Student: Which surface of the target does this nanobody cover?

Tutor: The target is a PIN domain-containing protein from Actinomycetota. The nanobody covers its N-terminus, the end of a helix, and neighbouring loops and strands. Every structure and binding outcome here is computed, not measured.

Student: The target sequence is MLILDSGGLSRLSQRTRRAAALIAALRDENLWPPVVPTVVIAESTSGAARTDTNVNRLLKSCDVETIVPETTARRAGYLRARAGAGSAVDALLVAMAEPGGTVLTGDRADLEALAAHAQGVVVEVV

The starting binder is EVQLVESGGGLVQAGGSLRLSCVASGITLNTGQPAWYRQPPGNERDWVATIFRDRTYYADSVKGRFTVSRDNAKNTLYLQMNSLEPEDTATYYCWDNGNRIWGQGTLVTVSS

Co-folded model of the target and the binder:
Amino acid sequence: MLILDSGGLSRLSQRTRRAAALIAALRDENLWPPVVPTVVIAESTSGAARTDTNVNRLLKSCDVETIVPETTARRAGYLRARAGAGSAVDALLVAMAEPGGTVLTGDRADLEALAAHAQGVVVEVV
Amino acid sequence: EVQLVESGGGLVQAGGSLRLSCVASGITLNTGQPAWYRQPPGNERDWVATIFRDRTYYADSVKGRFTVSRDNAKNTLYLQMNSLEPEDTATYYCWDNGNRIWGQGTLVTVSS
Repeated sequence: MLILDSGGLSRLSQRTRRAAALIAALRDENLWPPVVPTVVIAESTSGAARTDTNVNRLLKSCDVETIVPETTARRAGYLRARAGAGSAVDALLVAMAEPGGTVLTGDRADLEALAAHAQGVVVEVV
Repeated sequence: EVQLVESGGGLVQAGGSLRLSCVASGITLNTGQPAWYRQPPGNERDWVATIFRDRTYYADSVKGRFTVSRDNAKNTLYLQMNSLEPEDTATYYCWDNGNRIWGQGTLVTVSS
């Protein structure tokens, strides 16, 4: 399972050769489509269609996850308490990636602190 | 039919080595995020090692002692386990995140 945080979503949504190459590599590696939780959409969109154009285009090719079970939310709280770092959204992404998933991000610091307490979660910067 | 089959488990003395194999059929392991997990007797299943994008990742408890690798031509994931300790006693499972499937497991027993 490959999960995008808001930084990962933003970077992959750019209309650049670099973003296209990253997406092509993920497809070749059998890691596409990524999962985007709705809380990440809340962080990444404004509701203004012109501002949100690139993110909305990318989301059409992603798996949008609309469900966060209570057990996952409680796991996120545990991870955040242990790490002493990261937002509630960061902790949810790490908990949703368990076991053995990956979070793609623009900034690894908080997610790595959380992942250190998780089961097999990999954090990668794009 | 998609299947993962682990082998290479057995009884070994502390300080010894084992190499586990996981052969995939019906899918390929040439990409994706394959991993090893283990379940100690009476405990939960714990992550051991993962391959992601030509990088390898390890649980702190096995870092420096275990090596995960894959052979794409043989469609096989390996776990080389060195300097084994009694705490490494567990059933070892192969995991494929792409298809979200587990193998049936292979038992490793490390005696003191």

Numbering runs sequentially along each chain, without an antibody scheme. Call the best design so far the parent. Is T31Y with F52H an improvement on it?

Tutor: No, a predicted step backward. In the parent, CDR1's T31 rests on target E29 and N30, and CDR2's F52 on target L31, T102, V122 and E124. The variant has no reliable pose. Polar histidine may suit that partly hydrophobic patch poorly, but either edit could be responsible.

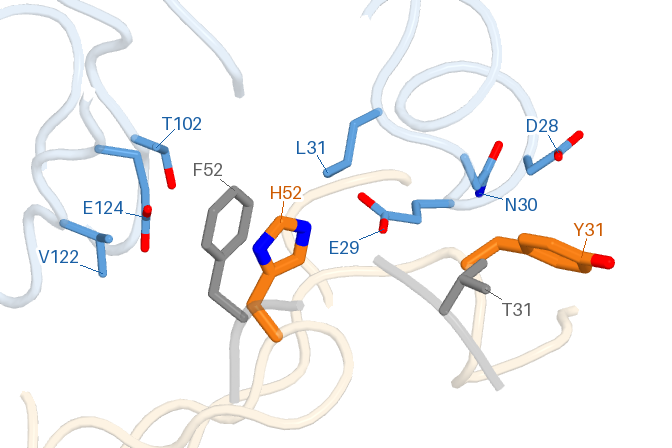
T31Y and F52H on the parent's pose near target E29, L31 and V122, with old side chains gray, new ones orange and target residues blue. Here and below, any dashes link polar atoms that lie close in one sampled model; only those that persist from model to model count as bonds in the text.

Student: Claim: F52P with N97S binds better. Agree?

Tutor: Disagree; it is predicted to bind worse, and its placement is uncertain. Proline removes the aromatic ring, while serine shortens N97, the CDR3 residue hydrogen-bonding to target M1's backbone. Both losses could matter.

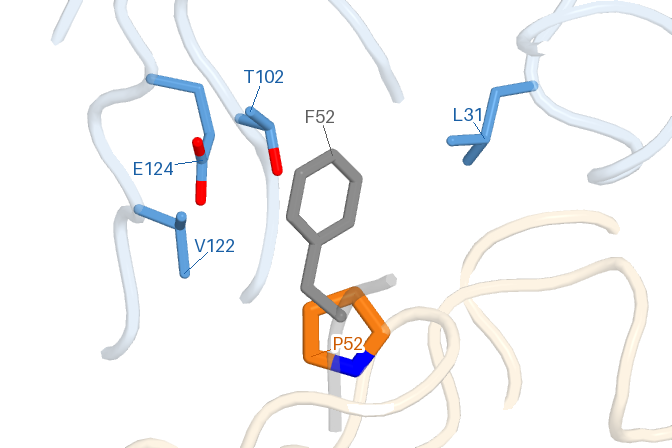
F52P on the parent's pose near target L31, T102 and V122.

Student: Suppose R53K were present. Would the binder be poorer?

Tutor: Yes, poorer in the prediction, with no dependable pose. CDR2's R53 forms a salt bridge with target E29. Lysine keeps the charge, so arginine's reach and broad hydrogen-bonding tip probably count too.

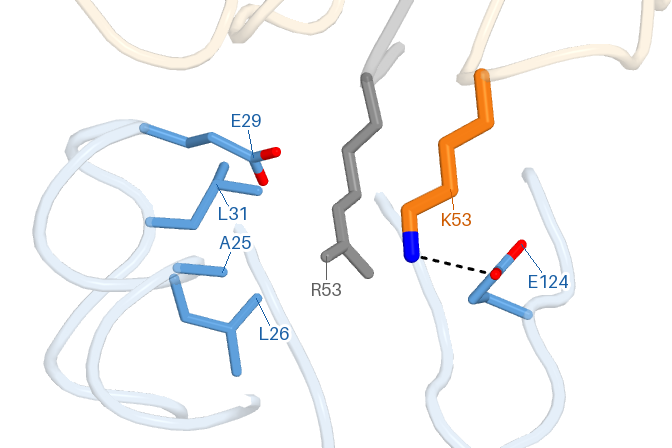
R53K near target E29 and E124.

Student: Does binding get worse or better with F52H and W95M?

Tutor: Worse, most likely; no clear pose emerges. The edits replace F52's hydrophobic ring and CDR3's W95, which grazes target P99. Histidine again accompanies a loss, though never alone.

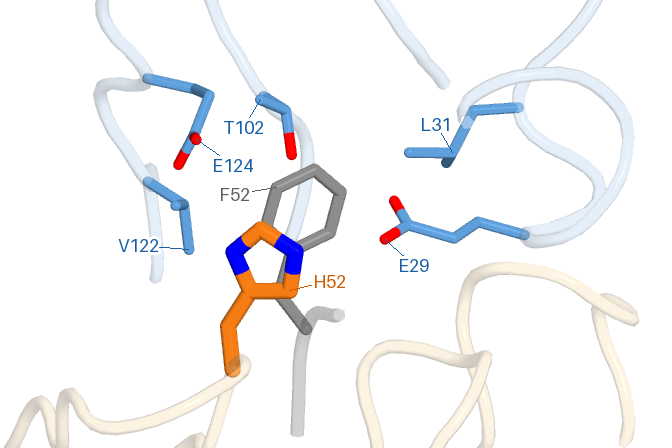
F52H near target L31, T102 and V122.

Student: Does R55Y strengthen, weaken or preserve binding?

Tutor: Strengthens it, by this estimate. CDR2's R55 trades a salt bridge with target E124 for tyrosine's hydrogen bond to it, plus packing on target V122 and E124. That packing may outweigh binder Q33's lost bond to target G100's backbone. This becomes the parent.

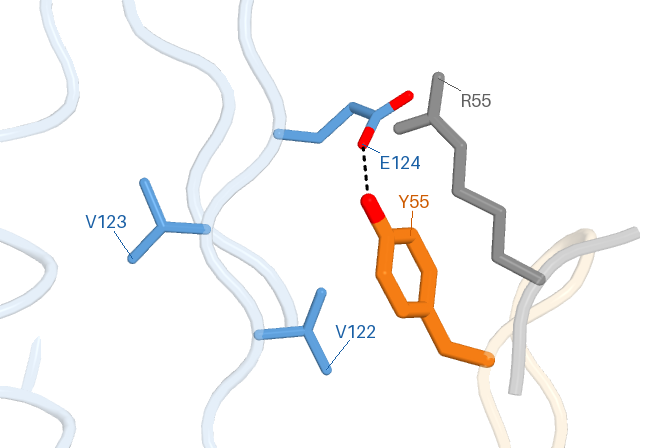
R55Y near target V122 and E124.

Student: Would T31S with P34N bind less well?

Tutor: No, it is expected to bind better, and both edits stay. S31 only brushes target E29, where threonine packed; CDR1's position 34 has no steady contact either way. Binder Q33 and W95 gain bonds to target G100's backbone, while Q33 loses one to target M1. Binder F52 shifts from target L2 and T102 toward E29. The loop may be resettling, but neither edit can take sole credit.

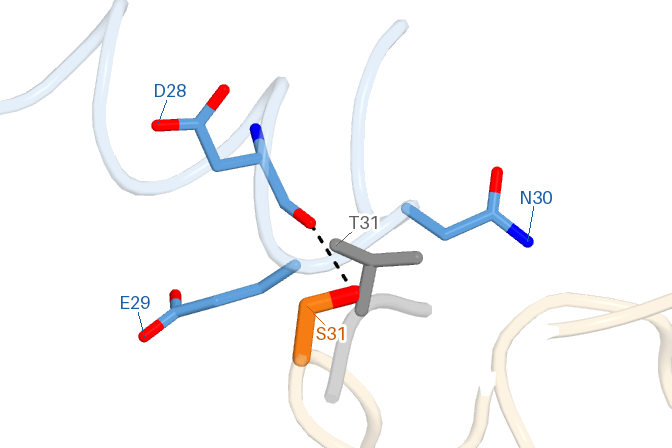
T31S near target D28, E29 and N30.

Student: Is S31G with G98F an improvement?

Tutor: No, a large predicted setback, without a trustworthy pose. S31 and CDR3's G98 only skim target E29 and N30, respectively, so lost contacts explain little. Moving glycines could alter loop shape.

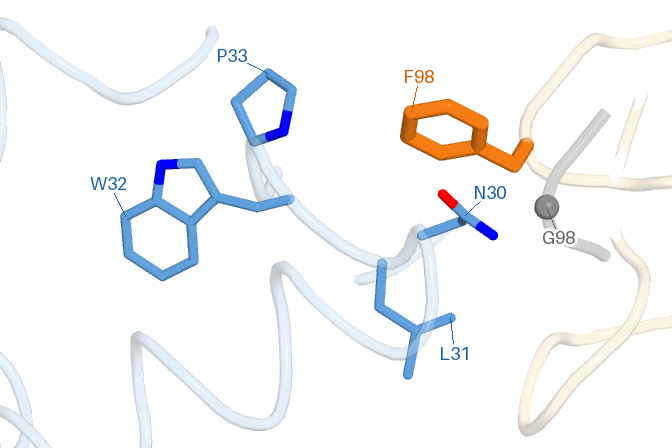
G98F near target N30, L31 and W32.

Student: Claim: R53I with R100F binds better. Agree?

Tutor: Disagree; predicted binding is far worse, and the pose is unresolved. The parent's R53 pairs with both target E29 and E124, which isoleucine cannot do. CDR3's R100, lying against target M1, changes too, so blame remains uncertain.

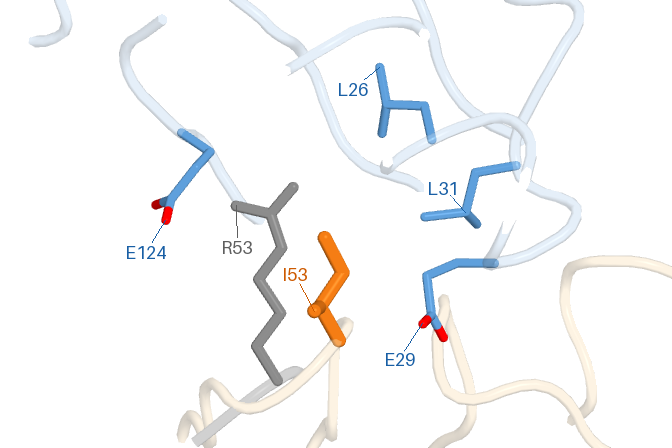
R53I near target E29 and E124.

Student: Would G32M with N99A make a poorer binder?

Tutor: Yes, much poorer in the model, with no settled placement. CDR1's G32 lightly touches target E29, and CDR3's N99 target N30. Such faint contacts don't explain it, though methionine might crowd the loop.

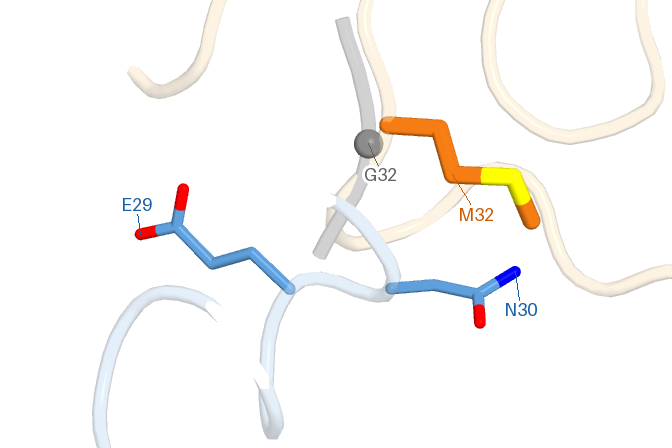
G32M near target E29 and N30.

Student: Worse or better with F52Y and N97S?

Tutor: Far worse, most likely, and no convincing pose appears. Tyrosine adds a hydroxyl where F52 meets target E29 and L31. Serine removes the amide of N97, which now bonds to the backbones of target M1 and G100.

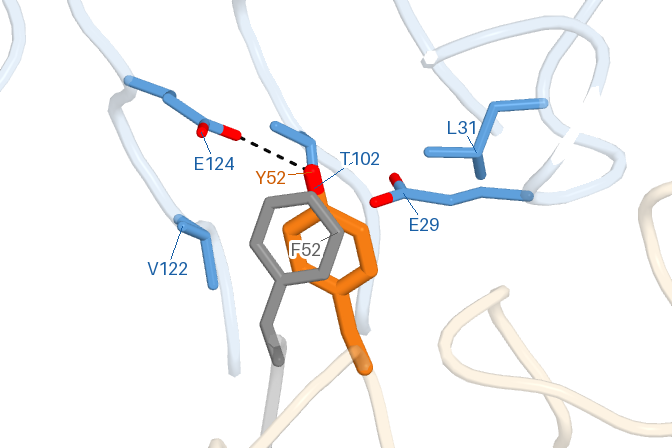
F52Y near target E29, L31 and V122.

Student: What is your estimate for N97S alone?

Tutor: It weakens predicted binding greatly, again leaving the pose uncertain. Serine is probably too short to bridge target M1 and G100. This edit could account for both losses it appeared in, so those say little about proline or tyrosine at 52.

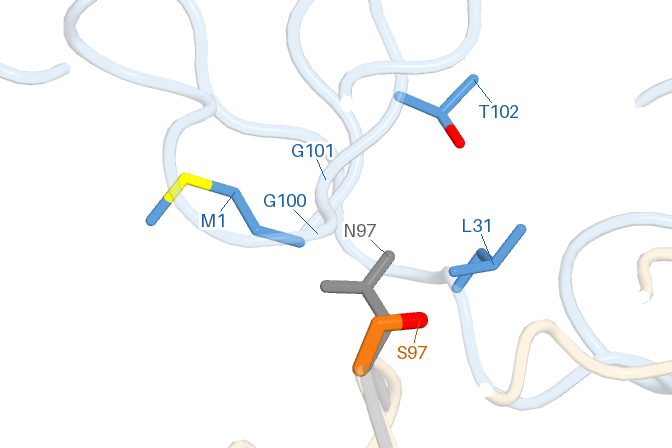
N97S on the parent's pose near target M1 and G100.

Student: Would S31P with Y55R bind less well?

Tutor: No, better by prediction, making this the parent. P31 packs against target D28 and E29, more than serine managed, and may stiffen CDR1. Y55 has only marginal contact with target E124 by now, and the restored arginine sits near the like charge of target R108. Binder W95 loses its hold on target G100. Proline is a plausible source of the gain, but isn't isolated.

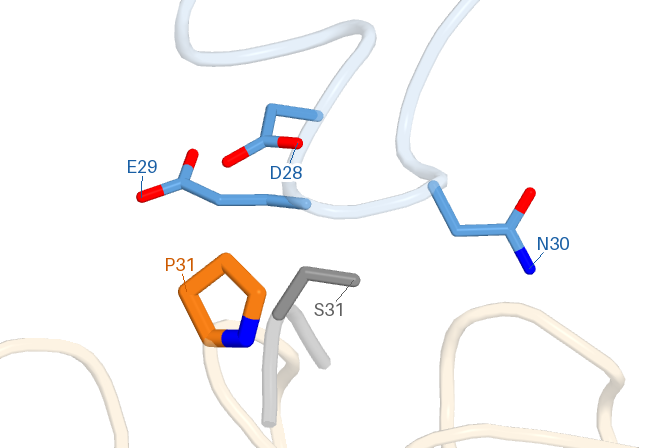
S31P near target D28 and E29.

Student: Is R53L an improvement?

Tutor: No, a big computed step backward. Leucine still touches target E29 but forfeits the salt bridges to it and E124. Binder F52 gains target T102, yet P31 loses target D28, and framework W47 loses target Q119. The arginine seems to steady the wider interface.

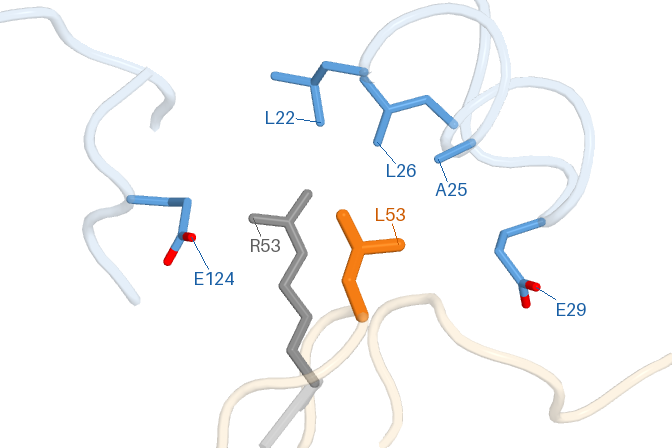
R53L near target L26, E29 and E124.

Student: Claim: T50F with G98H binds better. Agree?

Tutor: Disagree; it is modelled as far worse, with no credible pose. CDR2's T50 grazes target G120 and V122, and G98 grazes target N30. There may be too little room for a ring at either site.

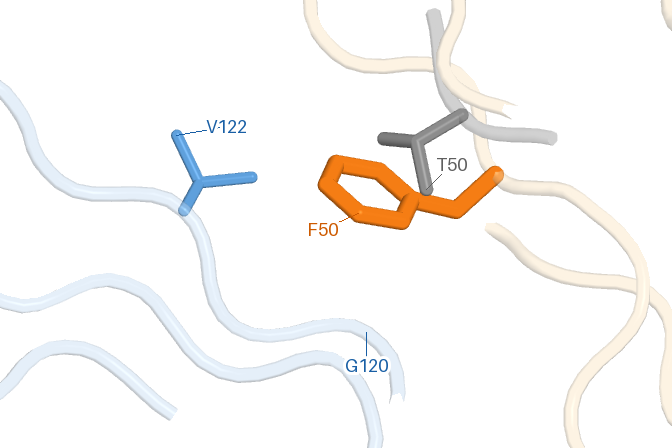
T50F near target G120 and V122.

Student: Suppose R100K were present. A poorer binder?

Tutor: Yes, predicted to be much poorer. Lysine actually packs on target M1, which the parent's arginine now only brushes, and binder T50 gains target V122. However, binder F52 loses target E29, and R53 its salt bridge with target E124. Those distant losses may matter, but the local contacts don't explain them.

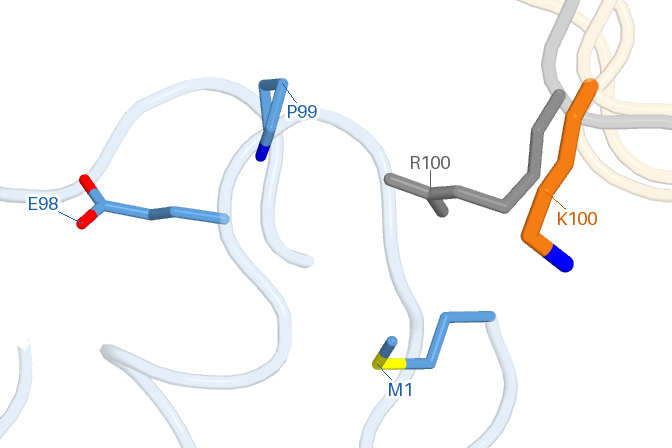
R100K near target M1, E98 and P99.

Student: Worse or better with F52L?

Tutor: Worse, most likely. F52 spans target E29, L31 and E124, whereas leucine keeps only E124. Hydrophobicity alone seems insufficient without the ring's breadth.

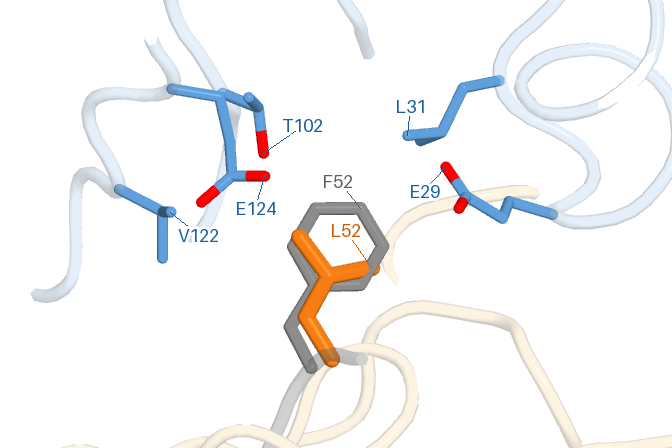
F52L near target E29, L31 and E124.

Student: Does N99R strengthen, weaken or preserve binding?

Tutor: Strengthens it, by this estimate, so it is kept. N99 skims target N30, while arginine has no steady contact. Binder Q33 gains a bond to target G101's backbone, and W95 regains packing and a backbone bond at target G100. The benefit looks indirect, perhaps through CDR3's shape.

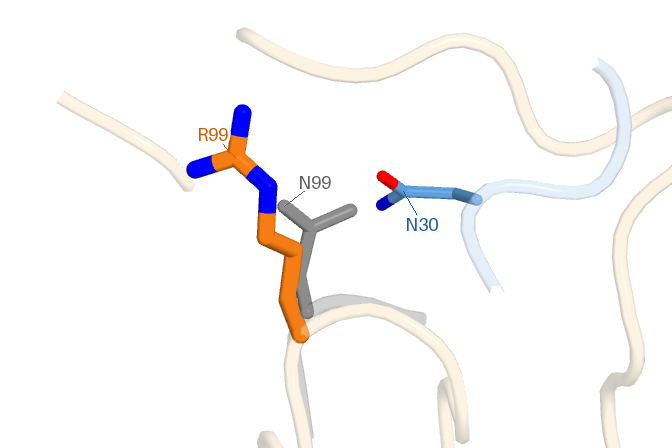
N99R near target N30.

Student: Which design is best overall?

Tutor: That one, carrying T31P, P34N and N99R, with position 55 back to arginine. Its predicted binding is far better than the start's, and its interface is confidently modelled.

Its sequence is EVQLVESGGGLVQAGGSLRLSCVASGITLNPGQNAWYRQPPGNERDWVATIFRDRTYYADSVKGRFTVSRDNAKNTLYLQMNSLEPEDTATYYCWDNGRRIWGQGTLVTVSS

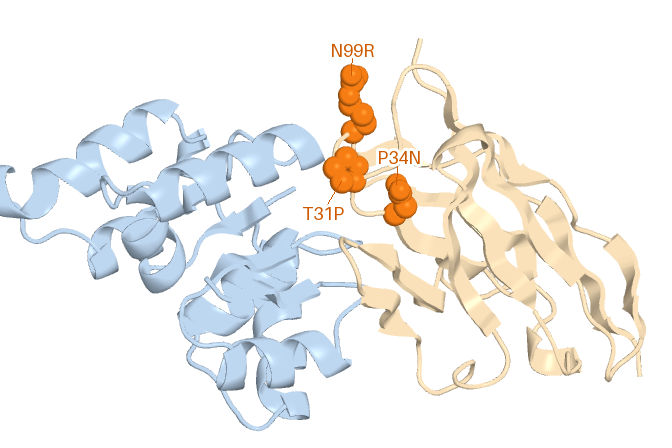
The final complex, with the target pale blue, the binder pale orange and side chains differing from the start as orange spheres.

Student: So what does this target want from a binder?

Tutor: The predictions favor arginine at binder position 53 for target E29 and E124, phenylalanine at 52 against target L31, and asparagine at 97 for the backbones of target M1 and G100. Binder Q33, Y37 and W95 also hydrogen-bond to that G100 backbone, while W47 holds target Q119 and Y57 covers target V122. Proline fits at 31, and arginine is favored at 99 and over lysine at 100. Position 55 accommodates tyrosine or arginine, which ends up paired with target E124.

The predictions argue against shortening N97, swapping F52 for leucine, or replacing R53, even with lysine. Bulky residues at 32, 50 and 98 also look risky, though they appear only in paired edits.